Substitutions in a nanobody designed against a bacterial HTH cro/C1-type domain-containing protein

Target sequence: MKTTFGEYIRLLRNKNELTLTQLAAKLDLDSANLSKIENGKRDFDEKRLPKLAKIFKLNLTELRNEYVTDQIGKHIYETNCTKQLLQVAEEKAEYRRKLNKTLQA

Starting nanobody, numbered sequentially rather than by an antibody scheme: QVQLVETGGGLVQPGGSLKLSCAASGSISRALFLGWYRQAPGKQRELVATMNAAGDTNSEDSVKGRFTISRDNAKNTVYLQMNSLKPEDTAVYYCNALITFGGANDYWGQGTQVTVSS

The predicted pose of the binder on its target:
Amino acid sequence: MKTTFGEYIRLLRNKNELTLTQLAAKLDLDSANLSKIENGKRDFDEKRLPKLAKIFKLNLTELRNEYVTDQIGKHIYETNCTKQLLQVAEEKAEYRRKLNKTLQA
Amino acid sequence: QVQLVETGGGLVQPGGSLKLSCAASGSISRALFLGWYRQAPGKQRELVATMNAAGDTNSEDSVKGRFTISRDNAKNTVYLQMNSLKPEDTAVYYCNALITFGGANDYWGQGTQVTVSS
Repeated sequence: MKTTFGEYIRLLRNKNELTLTQLAAKLDLDSANLSKIENGKRDFDEKRLPKLAKIFKLNLTELRNEYVTDQIGKHIYETNCTKQLLQVAEEKAEYRRKLNKTLQA
Repeated sequence: QVQLVETGGGLVQPGGSLKLSCAASGSISRALFLGWYRQAPGKQRELVATMNAAGDTNSEDSVKGRFTISRDNAKNTVYLQMNSLKPEDTAVYYCNALITFGGANDYWGQGTQVTVSS
């Protein structure tokens, strides 16, 4: 079962028996803001990922990957991005890597 | 899709020991949470012992010092060592794994019966 990043947070919170208020306090958020984040109505702030990782004892790199893949998936959905357009986007990303290496050399 | 299958339940006398096994059909190395729950007749399912993503373990107060969760990633198996068993430990025991890859996936076993009776 795939989850949004907000649902991912909710599952972790519930498994660790934390209330919305308790986790919000640990993240320096109000509970209404955390509720919107968990329900996918507001984006989680990437700058808070290290704190989230510390709270749940997660590997920060893996947590950042979950966050980034969710953000990319959300964008693909919102723009109705086709499989063909994704392939072009990957080619553009590779071109940018090559271009930046040439400019830095 | 990961399937979890519990084994090792049975009838045991008070004060005895059992070791439950939970075999996973896929890798548990990326588990965010591993847990053992139990449900006695007429009661709600309750958490018994947990392991977080870092491998830190915890047991509920009613079983602390008696029950220990562990895992063997090579065998994709989670264990519950149960010592000093009491009649109130009688329940169906369930294995749970929250495993990440492209989101969080919450898997549950079908349960194994543990009966502690003289």

None of these binders has been made or assayed, so every structure and binding effect is a prediction.

With tryptophan in place of the binder's Asn52 and arginine in place of Asn105, affinity will probably drop sharply from that of the starting nanobody, the first reference. Originally, Asn52 in CDR2 rests against the target's Lys57, and Asn105 in CDR3 hydrogen-bonds to the target's Met1 backbone. The variant has no reliable placement, so neither tryptophan's bulk nor arginine's charge can be singled out.

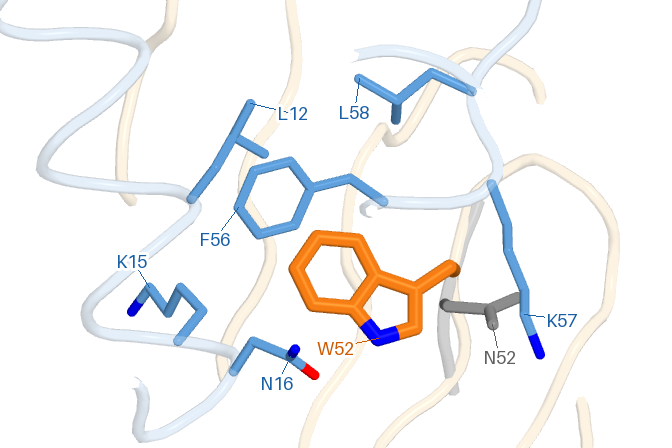
Tryptophan in place of Asn52 near the target's Phe56, Lys57 and Leu58, with the old side chain gray, the new one orange and target residues blue. Dashes in these pictures mark polar contacts in a single prediction; the description keeps to bonds found in a majority of the models.

Introducing serine in place of Asn96, in CDR3, leaves predicted affinity about the same. Both side chains hydrogen-bond to the target's Lys15, so a small hydroxyl seems able to stand in for the amide. New contacts elsewhere bring no clear benefit, and Asn96 stays.

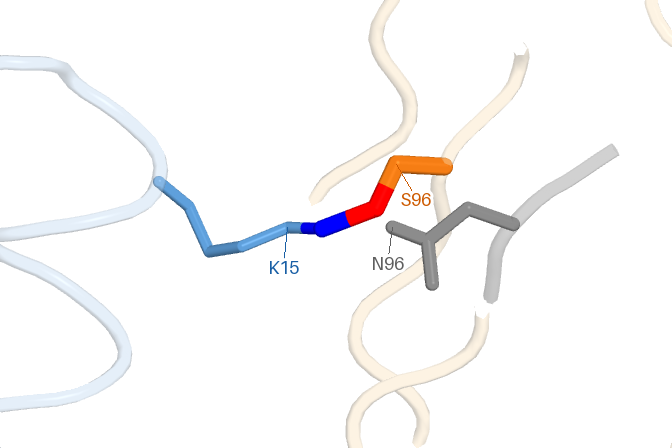
Serine in place of Asn96, with the target's Lys15.

In the presence of serine in place of Thr100 and glycine in place of Phe101, both in CDR3, modelled binding appears greatly enhanced. Ser100 keeps threonine's hydrogen bond to the target's Glu66 and adds one to Tyr8. The backbone at 101 switches partners from the target's Lys2 to Glu66. A trimmer, more flexible loop may settle around that helical glutamate more easily. The pair is carried forward as the new reference.

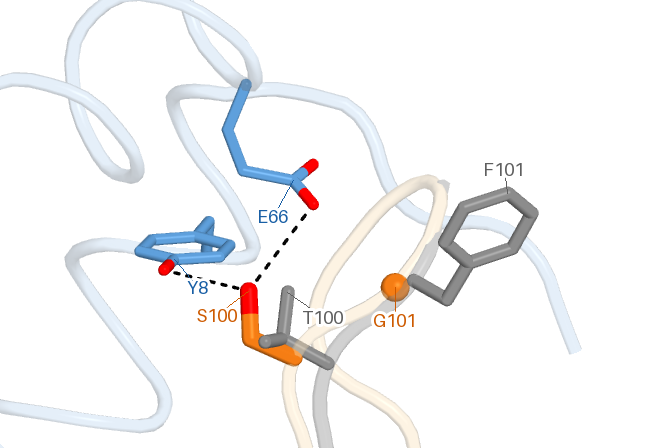
Serine in place of Thr100 and glycine in place of Phe101, with the target's Tyr8 and Glu66.

The design with proline in place of Ala53, in CDR2, outperforms the reference in predicted binding. Alanine only grazes the target's Phe56, Lys57 and Leu58, whereas proline sits against Lys57. Its ring may stiffen CDR2 while offering a nonpolar surface to the lysine's hydrocarbon stem. Although the binder's Ser100 loses its bond to the target's Tyr8, Pro53 joins the reference.

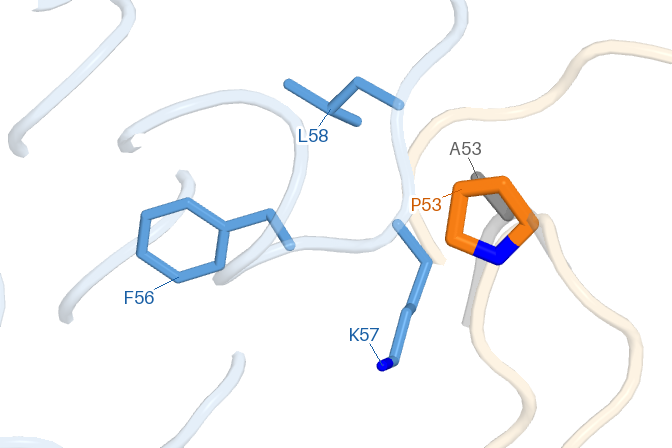
Proline in place of Ala53, with the target's Phe56, Lys57 and Leu58.

For the variant with tryptophan in place of Gly103, in CDR3, computed affinity falls steeply. Tryptophan reaches the target's Lys2, but the backbone bond from 103 to the target's Glu66 disappears, as do those from Gly102 to Glu66 and Ala104 to Thr3. In this setting the large ring seems to displace the loop, and the design is set aside.

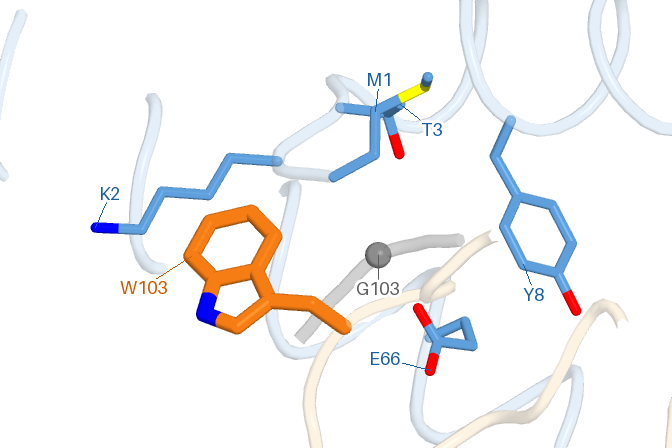
Tryptophan in place of Gly103, with the target's Lys2, Thr3 and Glu66.

Alanine in place of Leu32, in CDR1, together with tryptophan in place of Gly103, is classed as affinity-enhancing in the predictions. Alanine touches the target's Tyr8 as leucine did. Trp103 now lies against the target's Lys2, bonds to the Thr3 backbone and preserves the backbone bond to Glu66, while the binder's Leu98 gains contact with the target's Tyr8, Leu12 and Lys15. Only position 32 differs from the previous design, so removing leucine plausibly lets the tryptophan-bearing loop seat properly. Both substitutions enter the reference.

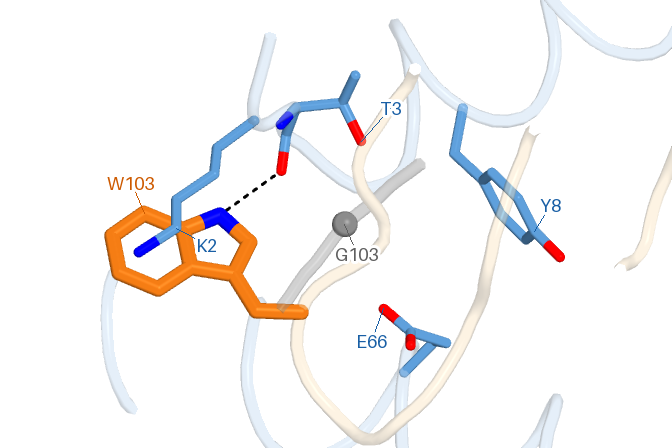
Tryptophan in place of Gly103, with the target's Lys2, Thr3, Tyr8 and Glu66.

With threonine in place of Asn96, affinity will probably decrease. The hydrogen bond to the target's Lys15 survives, but the binder's Gly101 loses its backbone bond to the target's Glu66. Since serine was tolerated in an earlier background, threonine's extra methyl may be nudging CDR3. Asn96 is retained.

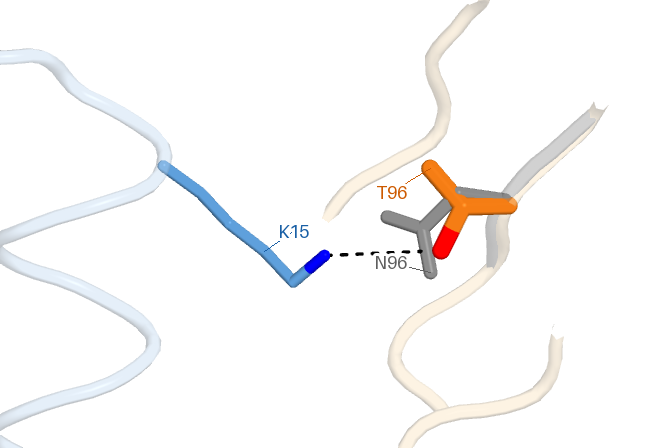
Threonine in place of Asn96, with the target's Lys15.

Introducing glutamine in place of Asn96 and phenylalanine in place of Ala104, both in CDR3, lowers predicted affinity substantially. Glutamine touches the target's Lys15 without hydrogen-bonding to it. Phenylalanine contacts the target's Tyr8 and Glu66 but gives up alanine's backbone pairing with Thr3 and its bond to Glu66. Backbone bonds from the binder's Gly101 and Gly102 are lost too. Either larger side chain could be crowding the loop, and neither is kept.

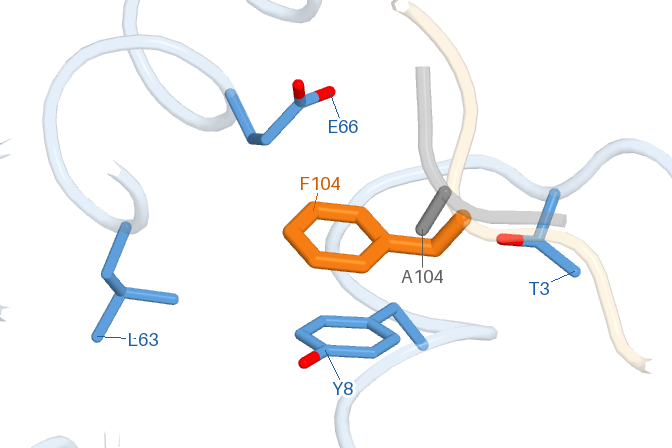
Phenylalanine in place of Ala104, with the target's Thr3, Tyr8 and Glu66.

In the presence of glutamate in place of Asp56, in CDR2, and proline in place of Leu98, in CDR3, modelled binding appears severely diminished. In the reference, Asp56 only brushes the target's Lys57, while Leu98 nestles among the target's Tyr8, Leu11, Leu12 and Lys15. No convincing complex emerges. Proline is the likelier cause, since it shortens a central hydrophobic side chain and constrains the backbone, but it is not tested alone.

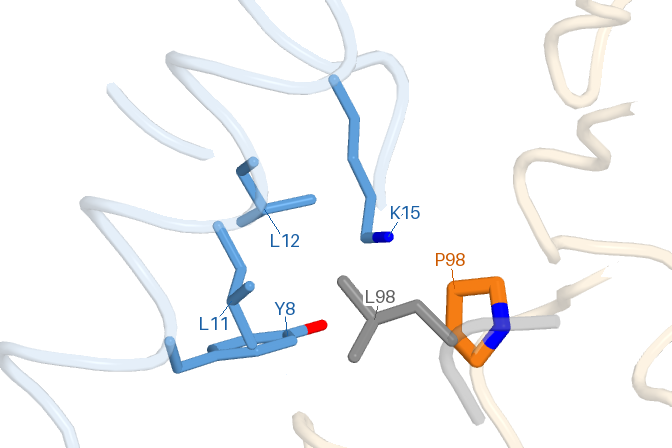
Proline in place of Leu98, overlaid on the reference pose, with the target's Tyr8, Leu11, Leu12 and Lys15.

The design with valine in place of Ala104 underperforms the reference in predicted binding. Valine keeps the backbone pairing with the target's Thr3 and touches Tyr8 and Glu66, but the hydrogen bond from 104 to Glu66 goes. The binder's Ser100, Gly102 and Trp103 also lose hydrogen bonds. Even modest added bulk here seems to disturb the loop, so alanine stays.

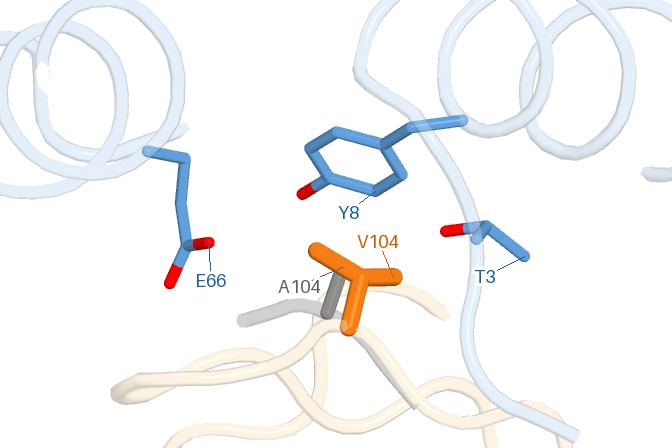
Valine in place of Ala104, with the target's Thr3, Tyr8 and Glu66.

For the variant with tyrosine in place of Thr50, in CDR2, and valine in place of Gly102, in CDR3, computed affinity stays roughly level. Threonine hardly reaches the target's Lys15, whereas tyrosine hydrogen-bonds to its Glu17. Valine retains glycine's backbone bonds to the target's Glu66 and Thr69, but the binder's Ser100 leaves Glu66 for Tyr8. Gains and losses may cancel, and the reference is unchanged.

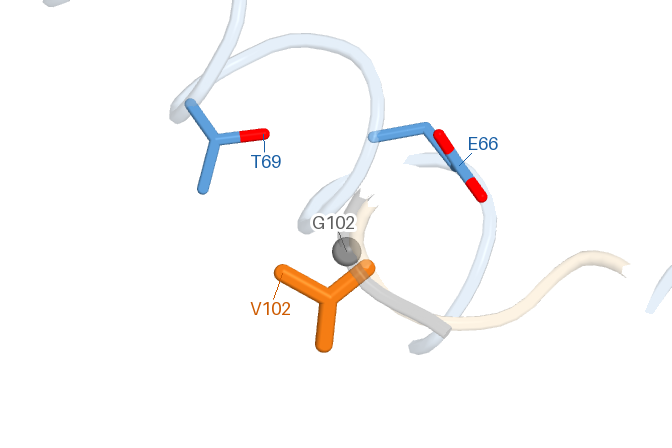
Valine in place of Gly102, with the target's Glu66 and Thr69.

Tryptophan in place of Phe33, in CDR1, with glycine in place of Trp103, is predicted to be strongly affinity-reducing. The larger ring at 33 extends its contact from the target's Lys15 to Asn16. Glycine, however, gives up tryptophan's hold on the target's Lys2 and Thr3 and scarcely meets Glu66, and neighbouring hydrogen bonds vanish. These losses point to position 103, although a cost from Trp33 cannot be excluded. Neither is adopted.

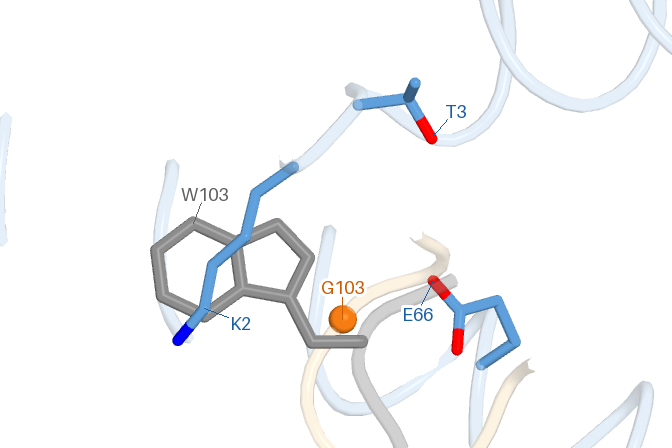
Glycine in place of Trp103, with the target's Lys2, Thr3 and Glu66.

With aspartate in place of Leu98 and glutamate in place of Gly102, affinity will probably collapse. The variant cannot be positioned with any certainty. In the reference arrangement, aspartate would put a charge against the target's nonpolar Leu11 and Leu12, and glutamate would bring like charge near the target's Glu66, where glycine's backbone binds. Either could account for the result.

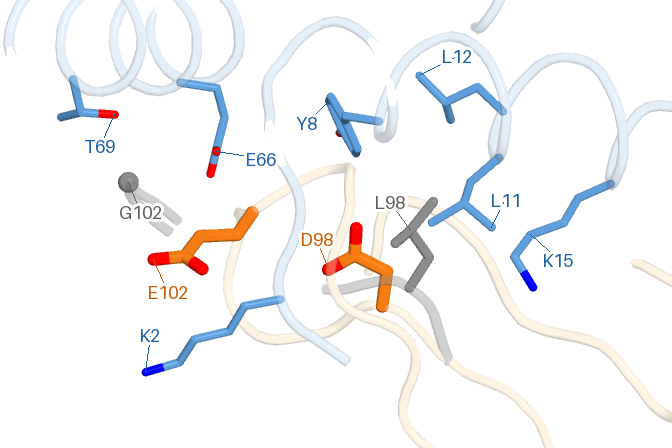
Aspartate in place of Leu98 and glutamate in place of Gly102, overlaid on the reference pose, with target residues including Leu11, Leu12 and Glu66.

Introducing isoleucine in place of Ala32 lowers predicted affinity by a wide margin. Isoleucine extends beyond alanine's contact with the target's Tyr8 to reach Leu12 and Leu58. Meanwhile the binder's Leu98 loses Tyr8 and Leu12, and its Arg30 sits less snugly against the target's Glu62. As with leucine earlier, a branched aliphatic side chain here seems to compete with Leu98 for the same surface. Alanine remains.

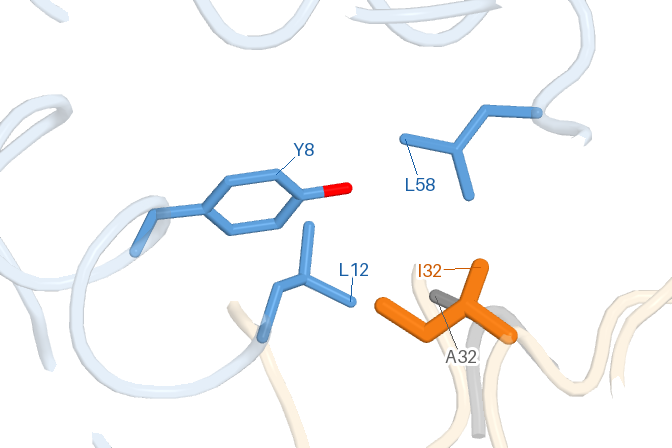
Isoleucine in place of Ala32, with the target's Tyr8, Leu12 and Leu58.

In the presence of serine in place of Ala32 and methionine in place of Leu98, modelled binding appears diminished. Serine turns the contact with the target's Tyr8 into a hydrogen bond, and methionine touches the same residues as leucine. The binder's Asp106 loses contact with the target's Leu11, but the contacts do not clearly explain the decline. The reference stands.

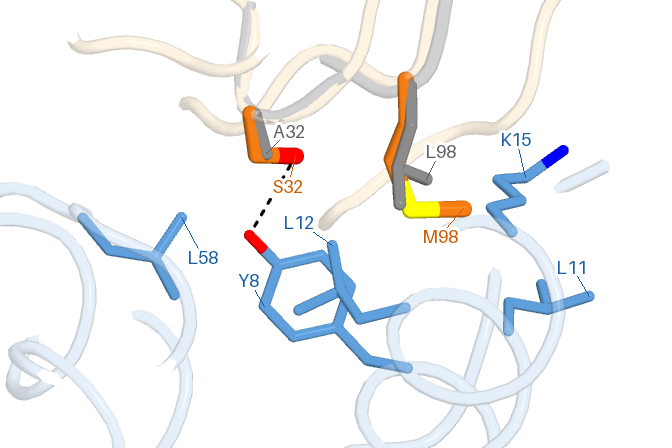
Serine in place of Ala32 and methionine in place of Leu98, with the target's Tyr8, Leu11, Leu12 and Lys15.

The design with isoleucine in place of Gly102 parallels the reference in predicted binding. As with valine, the backbone bonds to the target's Glu66 and Thr69 persist, and the binder's Ser100 shifts from Glu66 to Tyr8. Position 102 apparently works through its main chain, with room for a nonpolar side chain. Glycine is kept.

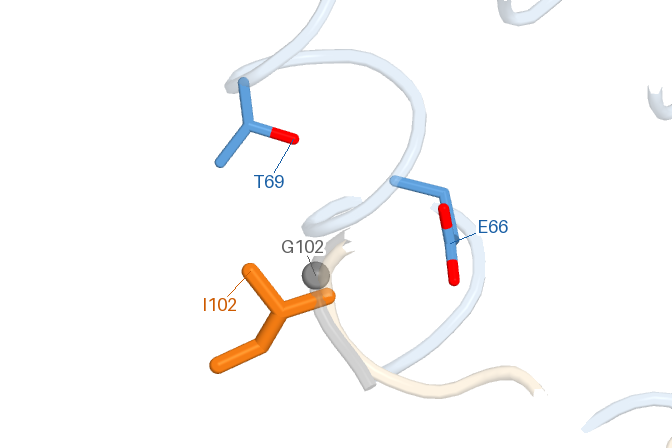
Isoleucine in place of Gly102, with the target's Glu66 and Thr69.

For the variant with threonine in place of Ser100, computed affinity holds about level. Threonine trades serine's hydrogen bond with the target's Glu66 for contact with Tyr8. This reversal hints that Gly101 supplied much of the earlier gain from changing positions 100 and 101, though the background has since changed. Serine stays.

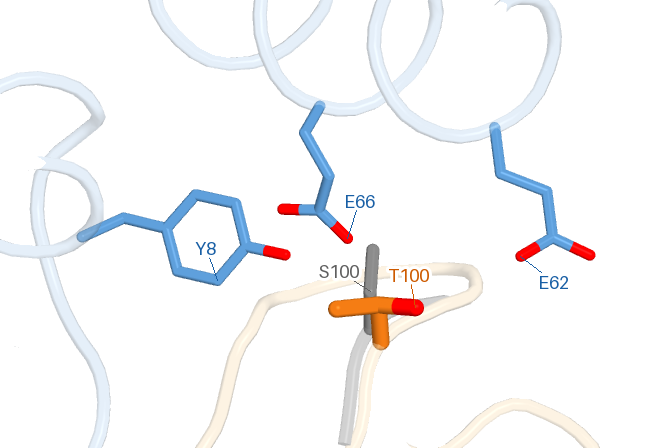
Threonine in place of Ser100, with the target's Tyr8, Glu62 and Glu66.

Histidine in place of Ala32, with alanine in place of Asn105, is computed to be affinity-enhancing. Where alanine only touched the target's Tyr8, histidine hydrogen-bonds to Tyr8 and Glu62 and leans on Leu58. Its flat, polar ring may suit this mixed surface better than a branched hydrocarbon does. Ala105 gives up asparagine's bonds to the target's Met1 and Lys2 backbone but still touches Lys2. The share of each substitution is unresolved, and both enter the reference.

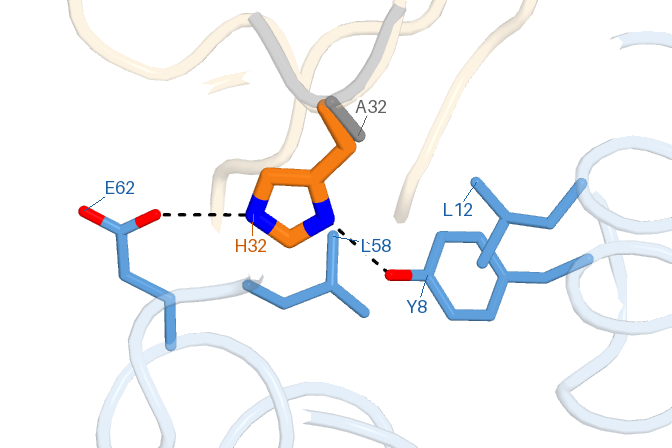
Histidine in place of Ala32, with the target's Tyr8, Leu58 and Glu62.

With leucine in place of Arg30, in CDR1, and tyrosine in place of Asp106, in CDR3, affinity will probably plummet. In the reference, Arg30 forms a salt bridge with the target's Glu62, while Asp106 forms one with the target's Lys15 and pairs with the Met1 backbone. The variant yields no trustworthy arrangement, plausibly because both charge pairs are removed at once.

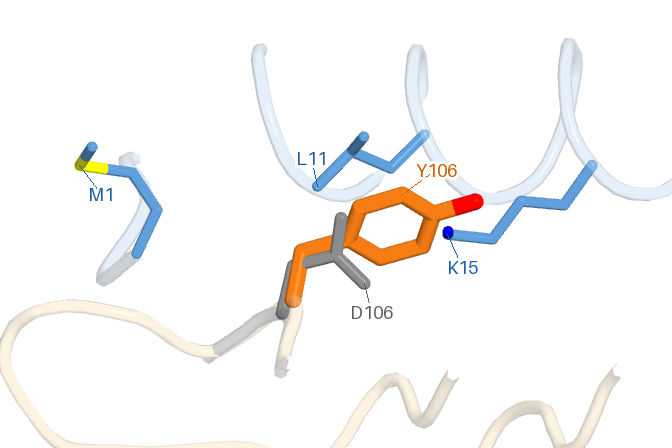
Tyrosine in place of Asp106, overlaid on the reference pose, with the target's Met1, Leu11 and Lys15.

The best design overall carries His32, Pro53, Ser100, Gly101, Trp103 and Ala105. Its interface is modelled with confidence, and its predicted binding far exceeds that of the starting nanobody.

Final sequence: QVQLVETGGGLVQPGGSLKLSCAASGSISRAHFLGWYRQAPGKQRELVATMNPAGDTNSEDSVKGRFTISRDNAKNTVYLQMNSLKPEDTAVYYCNALISGGWAADYWGQGTQVTVSS

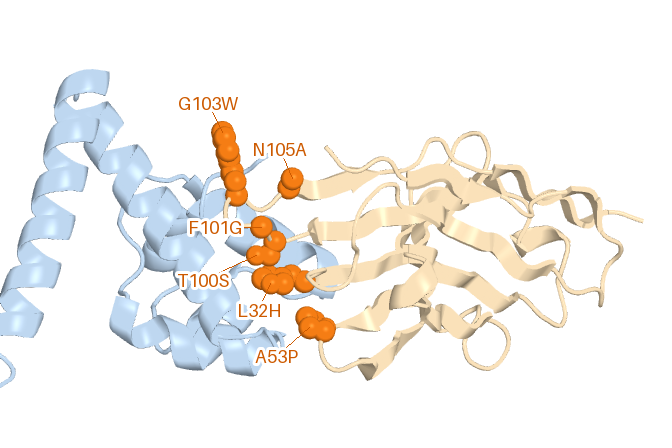
The final complex, with the target pale blue, the binder pale orange and side chains that differ from the start as orange spheres.

The predictions favor a binder whose CDR3 backbone hydrogen-bonds to the target's Thr3, Glu66 and Thr69, with leucine at 98 covering the target's Tyr8, Leu11 and Leu12. Within that loop they favor serine or threonine at 100, glycine at 101 and alanine at 104, while 102 also accepts valine or isoleucine. Tryptophan at 103 suits the target's Lys2 and Thr3, provided position 32 is compatible: alanine works there, as does histidine, tried alongside Ala105, which links the target's Tyr8 and Glu62. The favored design also keeps Arg30 opposite the target's Glu62, Asp106 and an unbranched Asn96 beside the target's Lys15, and proline at 53 against the target's Lys57.

The predictions disfavor leucine or isoleucine at 32 alongside Trp103, threonine at 96 and added bulk at 104. On evidence from paired substitutions only, they also argue against proline or aspartate at 98, an acid at 102 and removing the salt bridges. Extra contacts tend not to improve modelled binding when they cost the hydrogen bonds that hold CDR3 against the target.